# Substitutions in a Minibinder Against a Bacterial Hypoxanthine-Guanine Phosphoribosyltransferase

Target sequence: MKIEDAVKNSKILYSYNEINNGISNIADACNEHFKKIKNNVTLLPVMKGALPFAGHLIPKLLFNTDIEYIHVTRYHQNLGTKNCNWIYKPDISAIKNKDILVLDDILDEGVTLLNIKDKLKSMGARSIVTAVLFDKTINQKKSTLADFVGLEVPDKYVYGFGLDFKGGGRNLPNLYSHDEQ

Starting binder sequence: MTLAEQMEKLQKRAARKERQIKEQEREMRRNGATEEAEDELRKLEINLAQAQVEMRKVAKAMAQ

The two are predicted to dock like this:
């Protein structure tokens, strides 16, 4: 299905302006949390979906930062495990004894975010704070929660603003929910 | 979305977080307060406080 056809069968869940308001609220929470931290906070956007979120958030942060990134995917073919495929992570020197702010696009079941937190702990992070732009409302207990959340989304297939629909649509400014037919 | 619609969504979010906090507190009383359980409660409390800050911002905008 082409992205134009998907958009025709979708509704706008959040406009670009509403998403920006959510990002500003996350920035306020992050700025308050890190207000008295003197050392650089290491930022870890979770690629690729968090790229638009990070690009809008980072210039709103009022504390000193080092910018890194991570890129992980979840292996569904490894049934019965909570494993992730780590395509990229920084060297341990960028993580060890650092205060970390993880930036993720969406918190669904929390499996990926939990794996990220566990990996960063094993690399010796001093502290790990997590911010997610979209928090999906699901009917089960999540594997982990985020410290800061921007906007709630229903338990539906959502795309846009970093989230893809079958490989497309990450560049769309709005968040859409897809109505399956 | 109108300011009134934003307030309604925030009120529902806050109410949901309040219920989750009560459920987590009950679970911790029955099953013990592990470090993970305390961390989850802390995050739920932060999420509620964040929603309440956002509600105050929307309320201020509605008064203008």
């Amino acid at each position: 299905m082409k992205i134009e056809d998907a958009v025709k069968n979708s509704k706008i869940l959040y406009s670009y302006n509403e998403i920006n308001n959510g990002i500003s609220n996350i920035a306020d929470a992050c700025n308050e949390h890190f207000k008295k931290i003197k050392n650089n906070v290491t930022l870890l956007p979770v690629m690729k979906g968090a790229l638009p979120f990070a690009g809008h958030l980072i210039p709103k942060l009022l504390f000193n930062t080092d910018i890194e990134y991570i890129h992980v995917t979840r292996y569904h073919q490894n049934l019965g495990t909570k494993n992730c495929n780590w395509i990229y992570k920084p060297d341990i020197s960028a993580i060890k004894n650092k205060d970390i702010l993880v930036l993720d696009d969406i918190l669904d079941e929390g499996v990926t975010l939990l794996n990220i937190k566990d990996k960063l702990k094993s690399m010796g992070a001093r502290s790990i704070v997590t911010a997610v732009l979209f928090d999906k409302t699901i009917n089960q207990k999540k594997s982990t929660l985020a410290d800061f959340v921007g906007l709630e989304v229903p338990d539906k297939y959502v795309y846009g603003f970093g989230l893809d629909f079958k490989g497309g649509g990450r560049n769309l400014p709005n968040l859409y929910s897809h109505d399956e037919q | 979305m109108t300011l009134a619609e934003q307030m309604e969504k925030l009120q529902k979010r806050a109410a949901r977080k309040e219920r989750q906090i009560k459920e987590q507190e009950r679970e911790m009383r029955r099953n013990g307060a592990t470090e993970e359980a305390e961390d989850e409660l802390r995050k739920l409390e932060i999420n509620l406080a964040q929603a309440q800050v956002e509600m105050r911002k929307v309320a201020k905008a509605m008064a203008q």

All structures and binding effects described here were predicted rather than measured, and may be mistaken.

## K17E

Lys17, in the binder's first helix, grazed the target's Asp135. By the model's reckoning, the K17E variant was a far weaker binder than the starting design. It could not be placed reliably on the target, perhaps because the new negative charge was repelled by Asp135 and nearby Glu152.

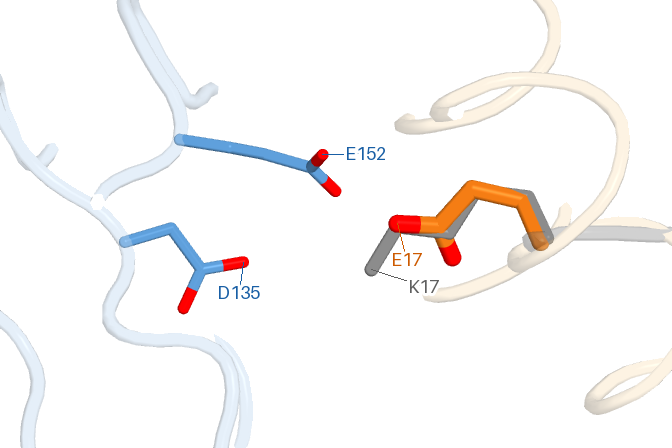
K17E overlaid on the starting pose near Asp135 and Glu152, with the old side chain gray, the new one orange and target residues blue. Each close-up shows one of several predicted models, with close polar atoms joined by dashes; some don't hold up in repeat predictions, and the text doesn't count them.

## R13L

Arg13, one helical turn earlier, rested against the target's Glu152. Engineered into the starting design, R13L was predicted to loosen binding greatly. No dependable binding mode emerged. Leucine lacks both the reach and the charge of arginine, which probably suited this acidic surface.

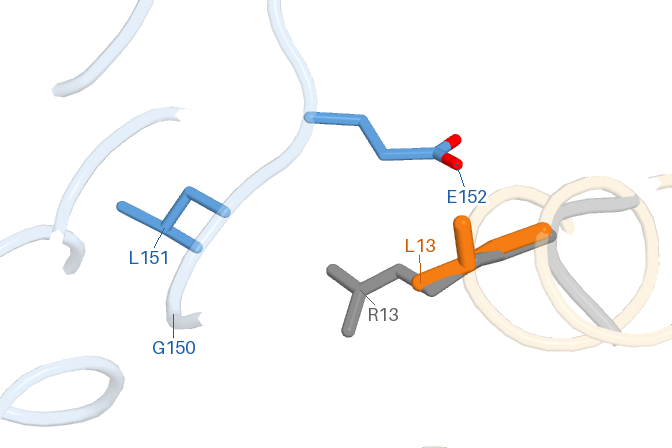
R13L overlaid on the starting pose near the target's Gly150, Leu151 and Glu152.

## L44M

Leu44, in the binder's second helix, made a hydrophobic contact with the target's Leu145. The L44M variant lost much of its computed affinity. Its position on the target became uncertain. Methionine is also nonpolar, so leucine's branched shape may have mattered, although one contact hardly explains so large an effect.

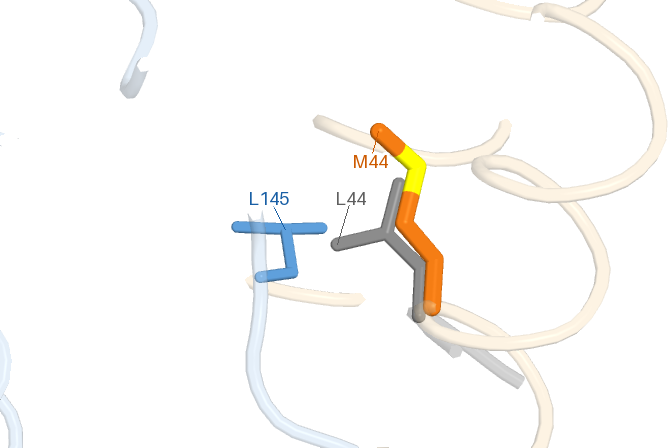
L44M beside the target's Leu145.

## E54D

Glu54, in the second helix, lay against Asn25 in a target helix. According to the structural model, E54D increased binding, and this variant became the current lead.

Asp54 kept the contact. Elsewhere, the binder's Arg13 gained a salt bridge to Asp135 and a contact with Val149, while its Lys43 paired with Asp147. The shorter side chain may have let the binder settle more closely.

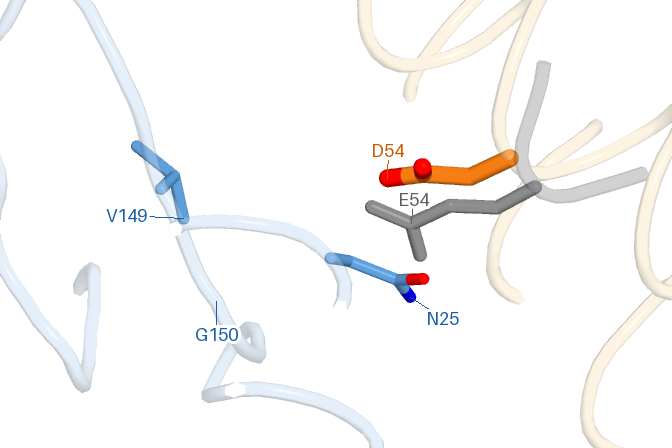
E54D with the target's Asn25, Val149 and Gly150.

## K43S

Lys43, in the second helix, touched the target's Leu145 and formed a salt bridge with Asp147, but also sat near the positively charged Lys117. The model rated the K43S variant a far stronger binder than the current lead, which it replaced.

Ser43 still touched Leu145 and now hydrogen-bonded to Asp147. The binder's Asp39 gained a salt bridge to Lys121, Glu40 reached Leu145 and Ile46 reached Asp147, although Met1 lost a contact with Glu18. Removing bulk and like-charge repulsion apparently outweighed giving up the lysine's salt bridge.

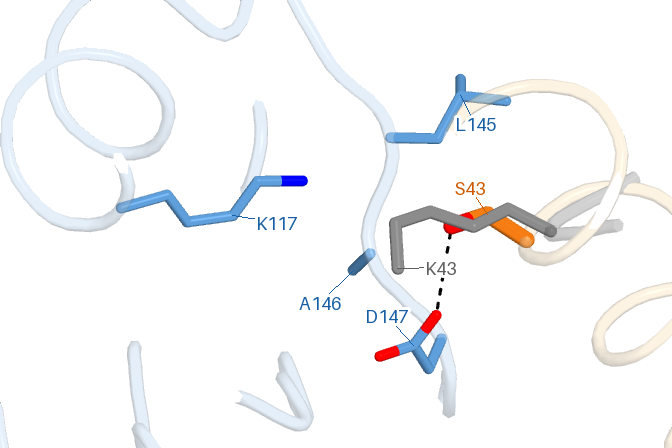
K43S with the target's Lys117, Leu145, Ala146 and Asp147.

## N47Q

Asn47, in the second helix, hydrogen-bonded to the backbone of the target's Ala146 and Asp147. Introduced into the current lead, N47Q loosened the predicted binding.

Gln47 kept the bond to Ala146 and touched Val149, but lost the bond to Asp147. The binder's Arg13 also lost its salt bridge to Asp135. One extra methylene probably put the amide out of register with the target loop.

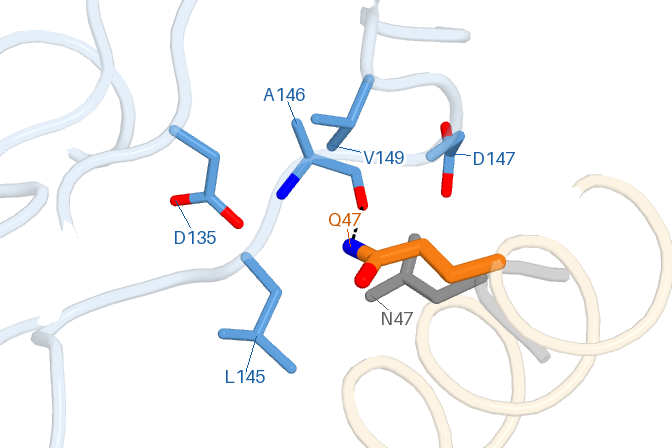
N47Q with the target's Asp135, Leu145, Ala146, Asp147 and Val149.

## R13K

In the current lead, Arg13 formed salt bridges with the target's Asp135 and Glu152 and lay against Val149. The R13K variant suffered a large loss of predicted affinity.

Lys13 made neither salt bridge and only brushed Val149 and Glu152. Since leucine had also fared badly, the site seemed to need arginine's long reach and broad guanidinium group as well as its charge.

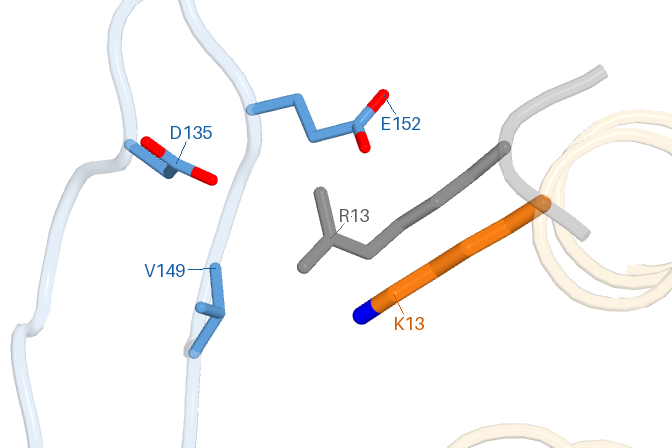
R13K with the target's Asp135, Val149 and Glu152.

## Q50V

Gln50, in the second helix, nestled against the target's Ala29 and Phe148 and hydrogen-bonded to the backbone of Val149. In the structural model, Q50V decreased binding sharply. The complex could not be modelled with confidence. Valine's short, nonpolar side chain cannot make that hydrogen bond, which likely served as an anchor.

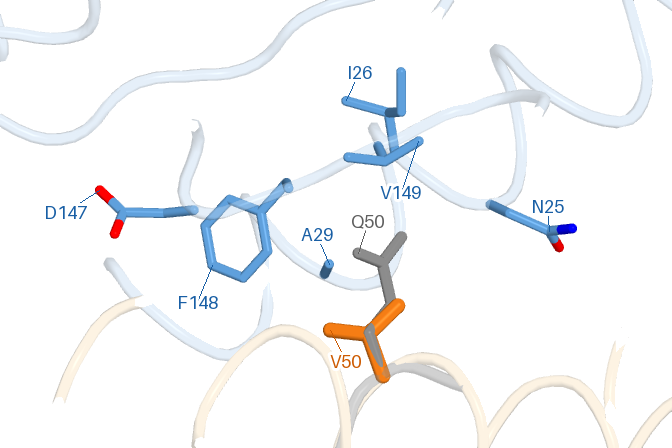
Q50V overlaid on the lead's pose near the target's Asn25, Ala29, Phe148 and Val149.

## Q6E

Gln6, in the first helix, made only glancing contact with the target's Asn21. By the model's reckoning, the Q6E variant was about as good a binder as the current lead, and it was not carried forward.

Glu6 hydrogen-bonded to Asn21, and the binder's Met1 regained its contact with Glu18. A peripheral hydrogen bond may add little because it merely replaces bonds to water.

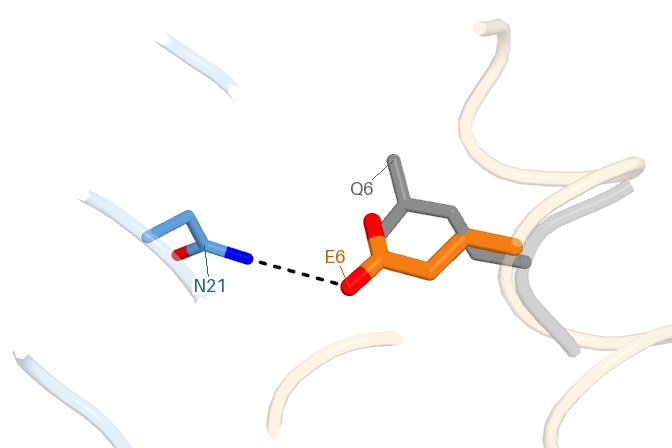
Q6E beside the target's Asn21.

## D39E

Asp39, in the second helix, formed a salt bridge with the target's Lys121. Built into the current lead, D39E was predicted to preserve binding, and the lead stayed unchanged.

Glu39 reached both Lys117 and Lys121, and the binder's Met1 again touched Glu18. The flexibility of the longer side chain may have offset the extra salt bridge.

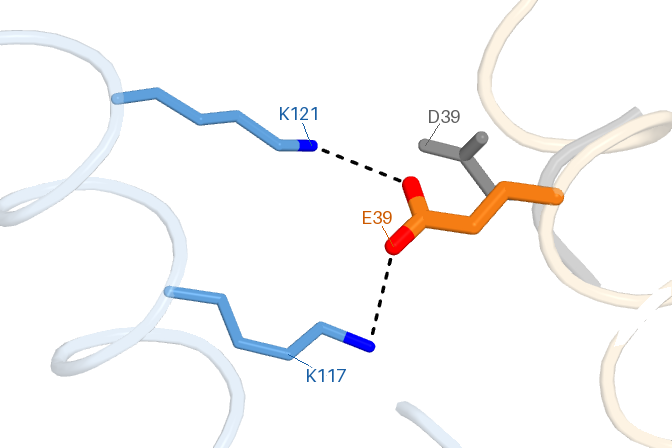
D39E with the target's Lys117 and Lys121.

## Q50F

Q50F placed an aromatic ring where the binder's Gln50 met the target's Ala29, Phe148 and Val149 backbone. This variant lost much of its modelled affinity. As with valine, no reliable placement was found. With both small and large nonpolar residues faring badly, the missing hydrogen bond was the likely common cause, though the ring may also have crowded the site.

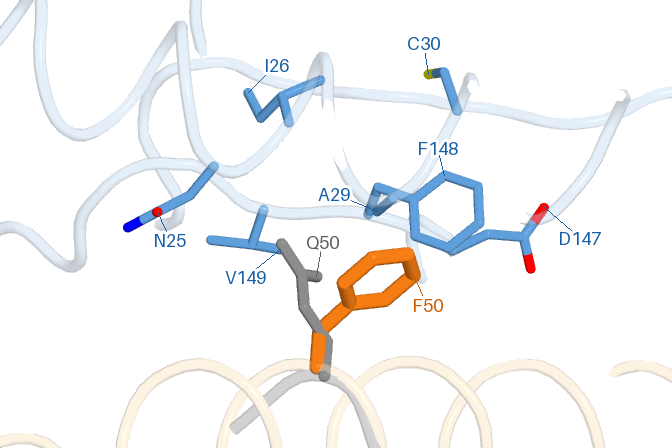
Q50F overlaid on the lead's pose near the target's Asn25, Ala29, Phe148 and Val149.

## I46M

Ile46, in the second helix, lay against the target's Asp147 and Phe148. According to the structural model, I46M increased binding, and the variant became the current lead.

Met46 touched the same two residues, while the binder's Arg13 lost its salt bridge to Asp135, so the contacts did not explain the gain. A side chain without isoleucine's β-branch may have fitted Phe148 better or stabilized the helix.

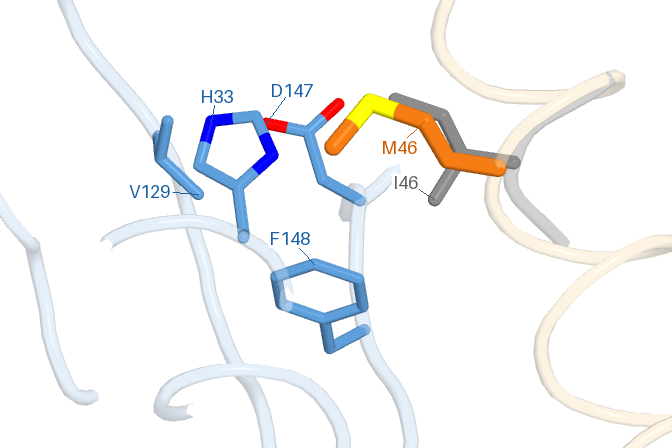
I46M with the target's His33, Val129, Asp147 and Phe148.

## M46E

M46E put a carboxylate where the binder's Met46 met the target's Asp147 and Phe148. The model judged this variant a far weaker binder than the current lead. It had no well-defined position on the target. Glutamate was probably both repelled by Asp147 and costly to strip of water beside Phe148.

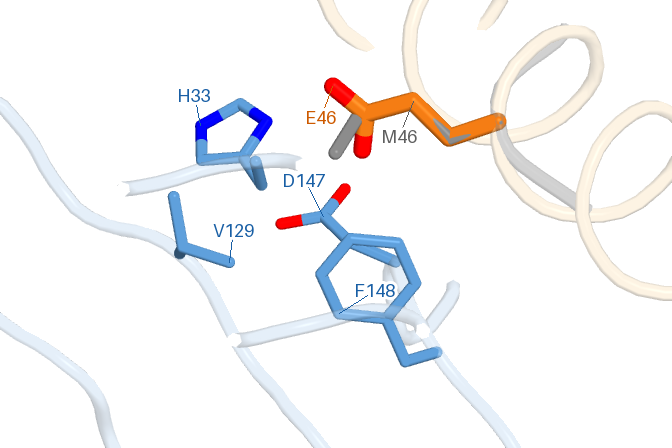
M46E overlaid on the lead's pose near the target's His33, Val129, Asp147 and Phe148.

## D54Q

The binder's Asp54 rested against the target's Asn25. Engineered into the current lead, D54Q loosened binding in the prediction.

Gln54 still touched Asn25, and the binder's Met46 gained a contact with His33. However, its Lys57 lost a hydrogen bond to Asn25, and Met1 lost its backbone hydrogen bond to Glu18. Both glutamine and glutamate ranked below aspartate, suggesting that short length mattered here.

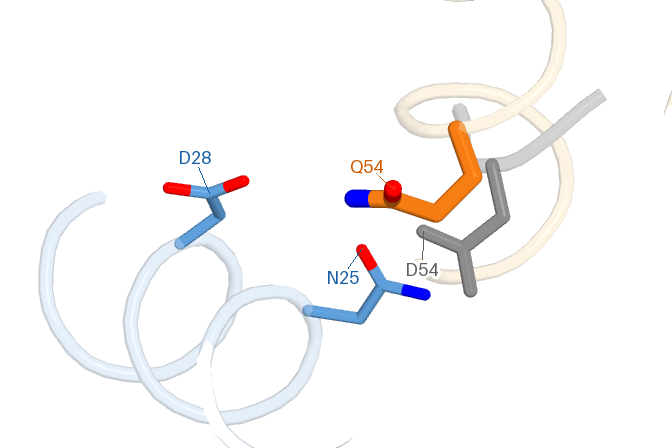
D54Q with the target's Asn25 and Asp28.

## M46L

M46L exchanged the binder's Met46, against the target's Asp147 and Phe148, for leucine. The variant kept roughly the same computed affinity and was not adopted. Leu46 made the same contacts, consistent with a preference for a nonpolar side chain lacking a β-branch.

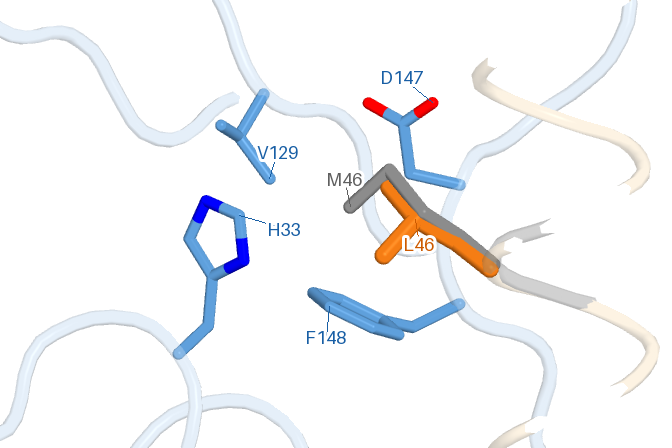
M46L with the target's His33, Val129, Asp147 and Phe148.

## E27D

Glu27, in the first helix, had paired with the target's Lys141 in the starting design but made no persistent target contact in the current lead. In the model, E27D left binding essentially unaffected, and the lead was retained. Asp27 made no lasting contact either, which probably explained the indifference.

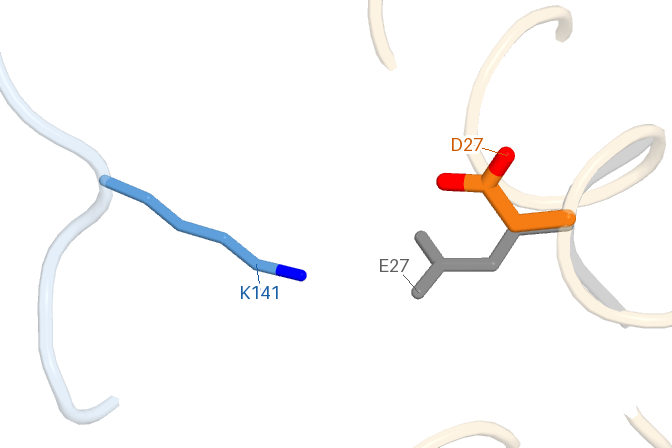
E27D near the target's Lys141.

## K43S/I46M/E54D

The best design carried K43S/I46M/E54D. It was predicted to bind far better than the starting design, with a confidently modelled interface.

Final binder sequence: MTLAEQMEKLQKRAARKERQIKEQEREMRRNGATEEAEDELRSLEMNLAQAQVDMRKVAKAMAQ

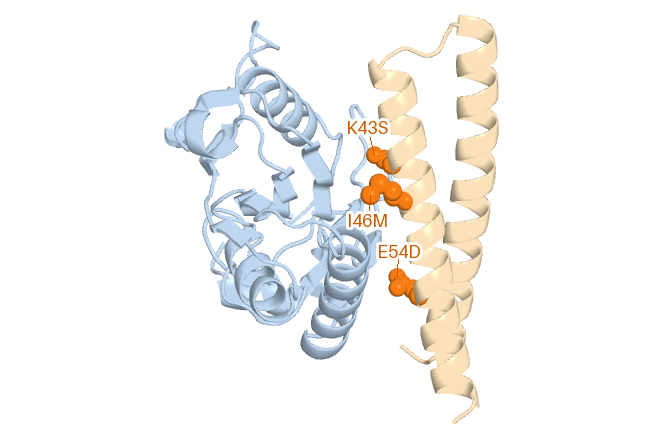
The final complex, with the target pale blue, the binder pale orange and the substituted side chains as orange spheres.

The predictions favored a second helix closely matched to the target loop from Leu145 to Val149. On the binder, this meant leucine at 44 against Leu145, methionine or leucine at 46 against Phe148, and a small polar serine at 43 beside Asp147. Asparagine at 47 and glutamine at 50 supplied hydrogen bonds to the loop's backbone, and a short aspartate at 54 suited the target's Asn25.

In the first helix, the predictions favored arginine at 13 and lysine over glutamate at 17, facing the target's acidic Asp135 and Glu152. Binder positions 6, 27 and 39 tolerated conservative changes. The binder's Arg16, Glu40 and Lys57 formed salt bridges with Glu152, Lys141 and Asp28, respectively, and Met1 met Tyr14 and Glu18, but none of these four was varied.

The model disfavored glutamate at binder positions 17 and 46, lysine at 43 near the target's Lys117, nonpolar residues at 50, and longer side chains at 47 and 54. At positions 13 and 44, even chemically similar replacements carried a large predicted cost.